The starting design is a nanobody set against a bacterial FAS1-like dehydratase domain-containing protein.

Target sequence: MAVHGPDLVGRRFSSNHTRSVTAEAISTFAAAIGADSRFTPPTFLISFSVAAAEEFLPTIGFDWTRVVHGDQRFVHHRDVRAGDELSYSSEIESYKNLAGNEFVSIRTDFISALDGESISSTWSTLVFRGEQS

Starting nanobody: ELQLVESGGGLVQAGGSLTVSCAASGFPFDYYMMGWSRQAPGKERELVAAIDIGGSTNYADTVKGRFTISRDNAKNTLYLQMNSLKPEDTAMYYCAKYGQKGDEFVPYWGQGTQVTVSG

Structure prediction before any mutation:
């Protein structure tokens, strides 16, 4: 992968494996936040979207260990449930370099690997310090 | 490189107060649920407090009303304010970053900071 720049916009990554959603993972998350484990917390999917970014960004030359800021938002078409098998695809939606800091926005779509149903979409905005490339 | 560095532990008398902190680096801090767990000698590690990305907090029953977890996303720092300390609060206190590892939702632990409550 070459030097980072605006040409990254539109770059896509699709998972080559699925991630299982387990009742145990939901319960651990819910217990940590004091929520009822009978319901999947709305923020549970963050853990998967972060894992997707960790997989994707190095393939295009970003160093995850240099991220100094990040945020995320979601649209849920339905709740994620125990038993779901998630596949995902990510797309770079924007790129800016401001005084050596790189601002990257990524959309990730989570889809049921079992039937192709759209589950949720997430948007991540990440800031990388430009100390090395 | 991912790092969680706890500090602020020490010896304190029963009834006293102490703040421990965790400096985080190498990951986008505000993306992750963070927490504090503790382990006393001969006991299992137990959740003390957790704070999610939206700032919602949860506490173990044994510390409710006495301990306050907070996070400063601008400084990538997690805090635990401990008031009205008791000898049973004596433990190694660990900062945790929570996330998916494979199919499991698990903590990544720091090295810990010792809190000792005497008297």
């Amino acid at each position: 992968m070459a030097v980072h720049g605006p040409d990254l916009v539109g770059r896509r990554f699709s998972s080559n494996h699925t991630r299982s959603v387990t009742a145990e993972a939901i319960s651990t998350f819910a217990a940590a936040i004091g929520a009822d484990s009978r319901f999947t917390p709305p923020t549970f999917l963050i853990s998967f979207s972060v894992a997707a970014a960790e997989e994707f960004l190095p393939t295009i030359g970003f160093d995850w260990t240099r991220v100094v800021h990040g945020d995320q938002r979601f649209v849920h078409h339905r709740d994620v449930r125990a038993g779901d098998e998630l596949s995902y695809s990510s797309e770079i939606e924007s790129y800016k370099n401001l005084a050596g800091n790189e601002f990257v926005s990524i959309r990730t779509d989570f889809i049921s690997a079992l039937d192709g149903e759209s589950i949720s979409s997430t948007w991540s905005t990440l800031v990388f310090r430009g100390e090395q490339s | 490189e991912l790092q969680l560095v706890e500090s602020g532990g020490g010896l304190v008398q029963a009834g006293g107060s102490l703040t421990v902190s965790c400096a985080a680096s190498g990951f986008p801090f505000d993306y992750y649920m963070m927490g504090w767990s503790r382990q006393a000698p001969g006991k299992e590690r137990e959740l003390v407090a957790a704070i999610d990305i939206g700032g919602s907090t949860n506490y173990a029953d044994t510390v409710k009303g006495r301990f306050t977890i907070s996070r400063d996303n601008a400084k990538n720092t997690l805090y635990l304010q401990m008031n009205s300390l008791k000898p049973e609060d004596t433990a190694m206190y660990y900062c945790a970053k929570y996330g998916q590892k494979g199919d499991e939702f698990v903590p990544y632990w720091g090295q810990g900071t010792q809190v000792t409550v005497s008297g």

Residues are numbered sequentially along each chain, not by an antibody scheme. In CDR1, binder P28, Y31 and Y32 cover a largely nonpolar patch around target V50, W64, V67 and L126. In CDR2, binder N58 meets target A31 to G34. CDR3 reaches target R19 and S20 and rests binder F105 beside target F29.

Every structure and effect here comes from a computer model, with nothing measured in a lab. Each step mutates the reference, meaning the best design so far.

## Step 1: G102P

What happens when proline replaces glycine in CDR3?

Prediction: G102P is predicted to be severely damaging. The backbone of binder G102 hydrogen-bonds to target R19, whereas the variant cannot be placed reliably. Proline restricts the backbone and lacks an amide hydrogen, so it may disrupt the loop's shape.

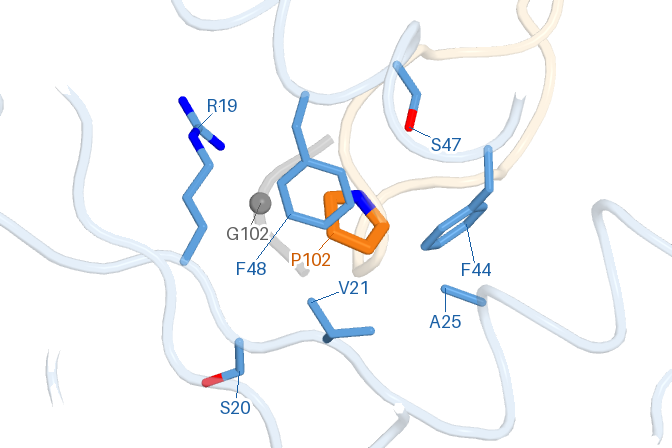
G102P laid onto the reference pose near target R19 and S20, with the old residue gray, the new one orange and the target blue. Dashes in these pictures mark polar contacts in a single prediction; the text follows the consensus of the predictions, so the two can differ.

## Step 2: N58Q and F105L

How does a longer amide in CDR2 fare alongside a smaller hydrophobic residue in CDR3?

Prediction: The predicted effect of N58Q with F105L is strongly negative. Binder N58 hydrogen-bonds to the backbone of target A31 and A32, while binder F105 lies against target A25, T28, F29 and S47. The variant has no dependable pose, and this step cannot separate the two mutations.

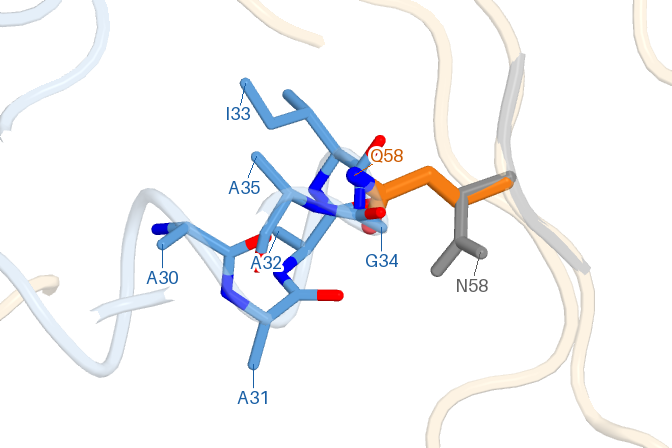
N58Q overlaid on the reference pose beside target A31 to G34.

## Step 3: P28I

Can isoleucine stand in for the proline of CDR1?

Prediction: P28I is predicted to be damaging. Binder P28 rests against target W64 and V67, but the isoleucine's contacts are uncertain. Both residues are nonpolar, so proline's compact ring or its hold on the backbone may be what counts.

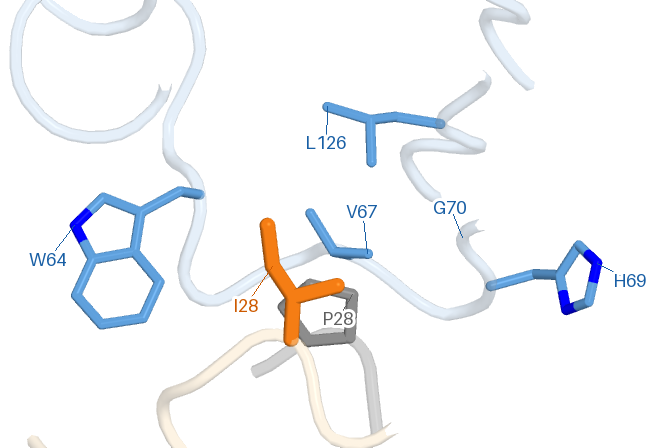
P28I near target W64 and V67.

## Step 4: N58F

What does an aromatic ring do at binder position 58?

Prediction: N58F has a strongly negative predicted effect. Phenylalanine cannot reproduce the asparagine's hydrogen bonds to the backbone of target A31 and A32, and no reliable complex emerges. This site probably favors a short polar side chain, which also fits step 2.

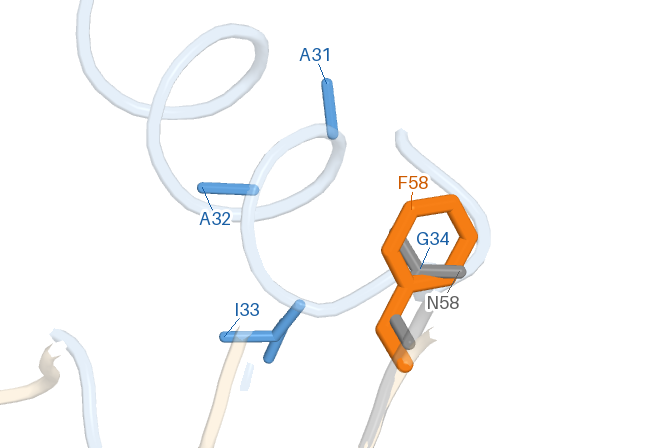
N58F beside target A31, A32, I33 and G34.

## Step 5: I53T and G102Q

What if binder positions 53 and 102 both gain polar side chains?

Prediction: Together, I53T and G102Q are predicted to be highly damaging. In the reference, binder I53 touches target I46 and binder G102 bonds to target R19; the variant's placement is unresolved. A need for glycine would fit both this result and step 1, though I53T could also contribute.

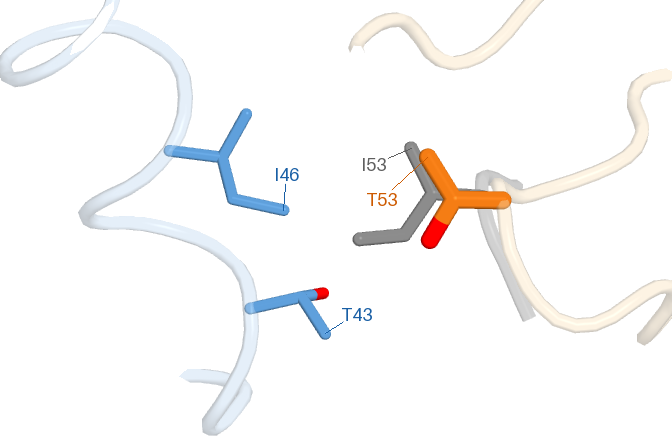
I53T overlaid on the reference pose near target T43 and I46.

## Step 6: D103E and F105I

How does CDR3 respond to a longer acid and a branched chain in place of its phenyl ring?

Prediction: For D103E with F105I, the predicted effect is strongly negative. Binder D103 hydrogen-bonds to the backbone of target S20, and binder F105 sits against the helix bearing target F29. With no trustworthy pose for the variant, either mutation could be responsible.

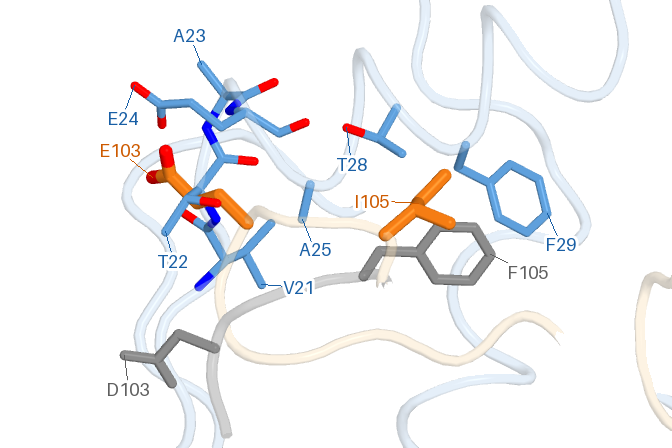
D103E and F105I laid onto the reference pose near target T22, A25, T28 and F29.

## Step 7: Y31F and D103S

What follows from removing a hydroxyl in CDR1 and a charge in CDR3?

Prediction: Y31F with D103S is predicted to be tolerated, ranking about level with the start, which remains the reference. Binder F31 loses the tyrosine's hydrogen bond to target S124 but stays against target W64 and L126. Binder S103 bonds through its backbone to target T22, replacing the bond to S20, and binder D30 gains one to the backbone of target H69. These exchanges may roughly cancel.

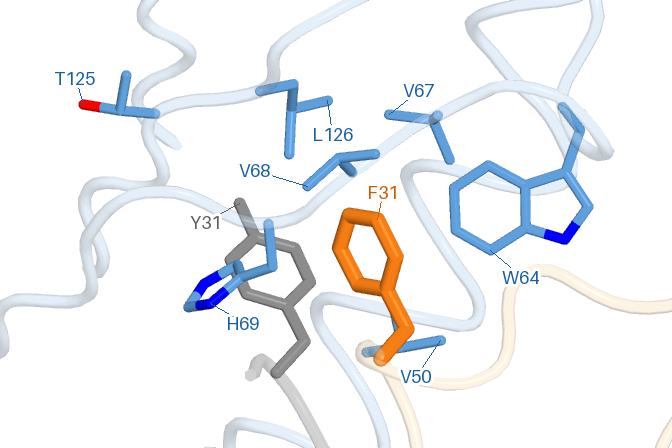
Y31F among target W64, V67, H69 and L126.

## Step 8: Q100I

What happens when a CDR3 amide gives way to a branched hydrocarbon?

Prediction: Q100I is predicted to be advantageous, and the variant becomes the reference. Binder Q100 touches target S47 and F48 and hydrogen-bonds to S47. Isoleucine gives up that bond, keeps both neighbors and reaches target A51, suggesting that nonpolar contact is worth more here. Elsewhere, binder Y31 trades its bond with target S124 for one to the backbone of T125.

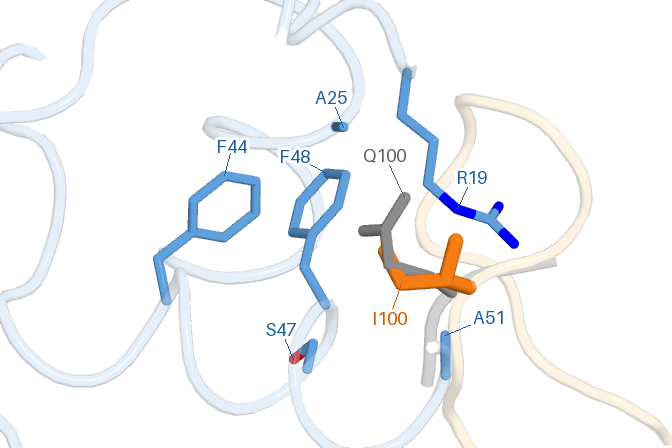
Q100I beside target S47, F48 and A51.

## Step 9: Y31W

How does a larger ring fare at binder position 31?

Prediction: The predicted effect of Y31W is neutral, so the reference stands. Tryptophan loses the tyrosine's hydrogen bonds to the backbone of target G70 and T125 but adds contact with target V50, A53 and W64. The wider nonpolar coverage may only offset what is lost.

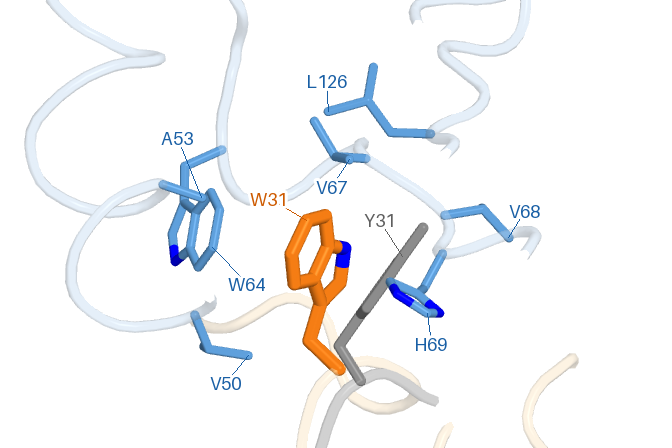
Y31W among target V50, A53, W64 and L126.

## Step 10: D30L and A50V

What if binder positions 30 and 50 both become more hydrophobic?

Prediction: D30L with A50V has a positive predicted effect, and both mutations join Q100I in the reference. Binder D30, hydrogen-bonded at the start, by now only grazes target V67 to H69, whereas leucine settles against V68 and H69. At binder position 50, valine firms up a faint contact with target A32. Binder Y32 also gains contact with target W64, while binder Y31 loses its bond to target T125. Closer packing plausibly explains the gain, but neither mutation can be credited alone.

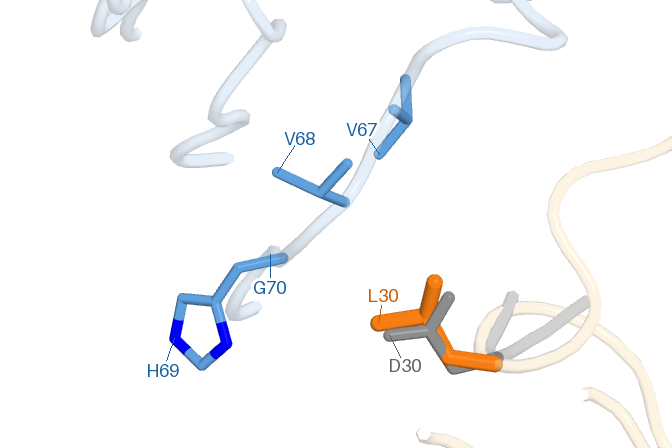
D30L along target V67, V68, H69 and G70.

## Step 11: E104D

Does the length of the acid at binder position 104 matter?

Prediction: E104D is predicted to be tolerated, with no gain to carry forward. Glutamate only brushes target A25, and aspartate makes no lasting contact, so there seems little to lose.

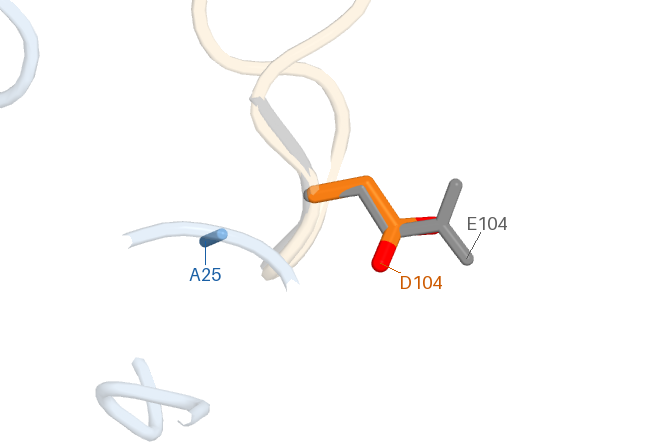
E104D near target A25.

## Step 12: F105V

How does valine alone fare at binder position 105?

Prediction: F105V is predicted to be severely damaging. The phenyl ring spans target A25, T28, F29 and S47, and with valine the model finds no convincing arrangement. This single mutation isolates the position's importance. The site probably needs a broad ring, consistent with the leucine and isoleucine variants of steps 2 and 6.

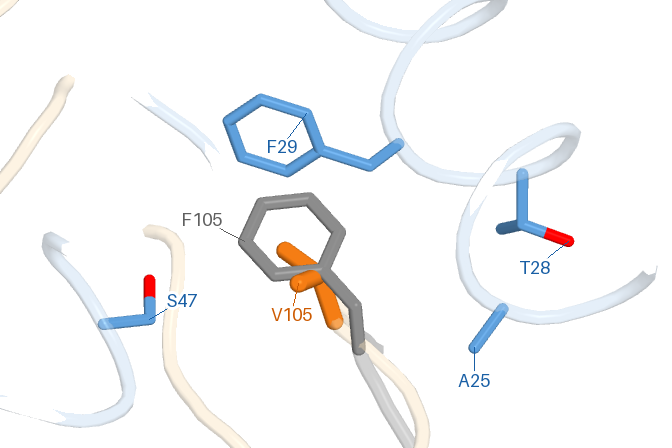
F105V facing target A25, T28, F29 and S47.

## Step 13: D52H

What does histidine do in place of an aspartate in CDR2?

Prediction: The predicted effect of D52H is negative. Binder D52 has no consistent contact with the target, while histidine reaches target I33. The design ranks lower despite this addition, so the contacts do not explain the result.

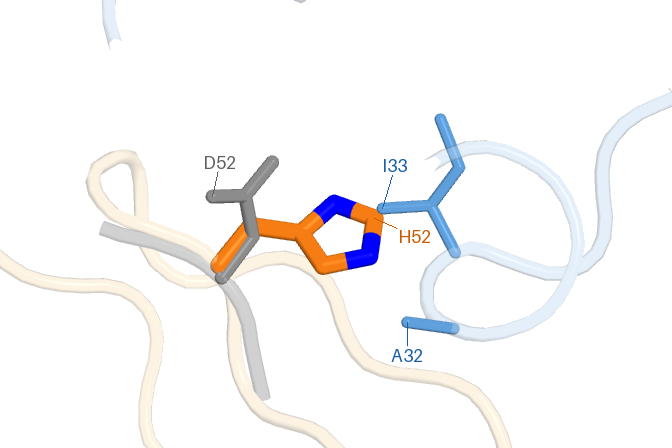
D52H near target A32 and I33.

## Step 14: Y31L

What happens when binder position 31 has no ring at all?

Prediction: Y31L is predicted to be advantageous and enters the reference. Leucine keeps the contacts with target W64, V67 and L126 and drops those with G70 and Q72. Elsewhere, binder D103 gains contact with target R19, and binder Y32 loses its packing against target W64. Since phenylalanine and tryptophan bring no gain in earlier designs, a smaller nonpolar side chain may fit this patch better.

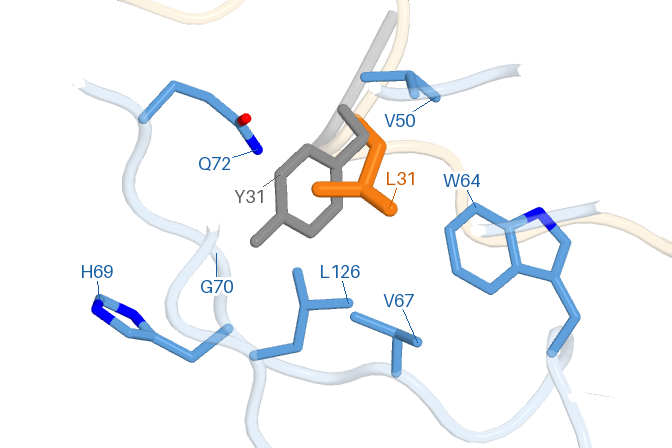
Y31L among target W64, V67 and L126.

## Step 15: Y32W

How does tryptophan fare next door, at binder position 32?

Prediction: Y32W has a strongly negative predicted effect. Binder Y32 leans on target V50 and hydrogen-bonds to target E54 and W64, while the variant's position is uncertain. Tryptophan is bulkier and lacks the hydroxyl, so it probably cannot satisfy the same partners.

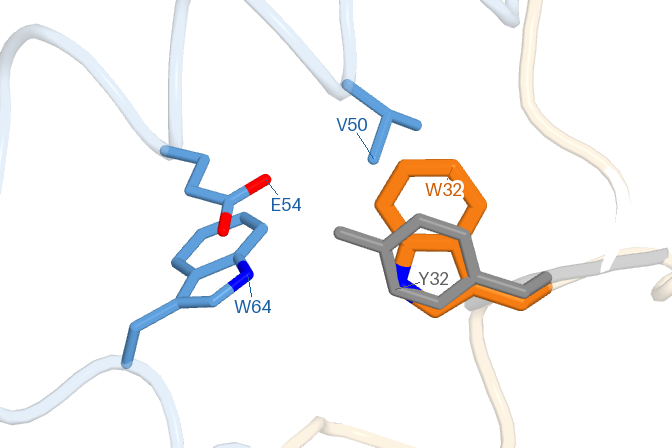
Y32W overlaid on the reference pose near target V50, E54 and W64.

## What this target wants

The best design carries D30L, Y31L, A50V and Q100I. It ranks far above the start, and its interface is predicted with confidence.

Final sequence: ELQLVESGGGLVQAGGSLTVSCAASGFPFLLYMMGWSRQAPGKERELVAVIDIGGSTNYADTVKGRFTISRDNAKNTLYLQMNSLKPEDTAMYYCAKYGIKGDEFVPYWGQGTQVTVSG

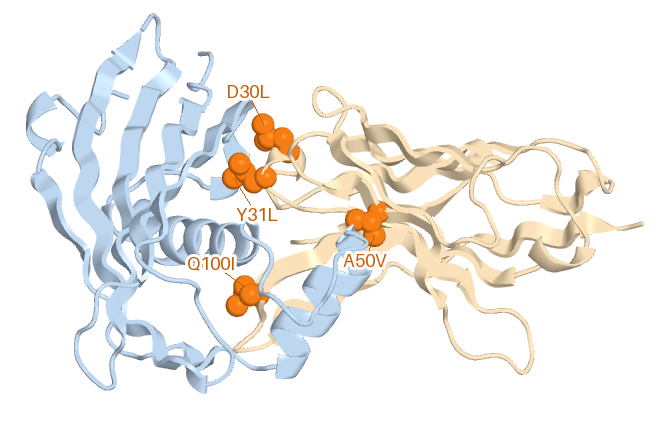
The final complex, with the target pale blue, the binder pale orange and the side chains that differ from the start as orange spheres.

The predictions favor aliphatic side chains at two binder sites: leucine at 31 against target W64, V67 and L126, and isoleucine at 100 against target S47 and F48. Binder L30 and V50 are favored as a pair, lying along target V67 to H69 and against target A32, respectively.

They also favor keeping the residues that appear to anchor the interface. Binder F105 lays a ring against target F29, binder Y32 offers a hydroxyl to target E54 and W64, and binder N58 presents a short amide to the target backbone. Binder P28 and G102 probably preserve loop shape as well as making contacts.

The mutations to avoid, by these predictions, are smaller aliphatic residues at binder position 105, extra bulk at 32 or 58, histidine at 52, and replacements of P28 or G102. Added hydrophobic contact seems to help where it fits the surface and leaves these anchors intact.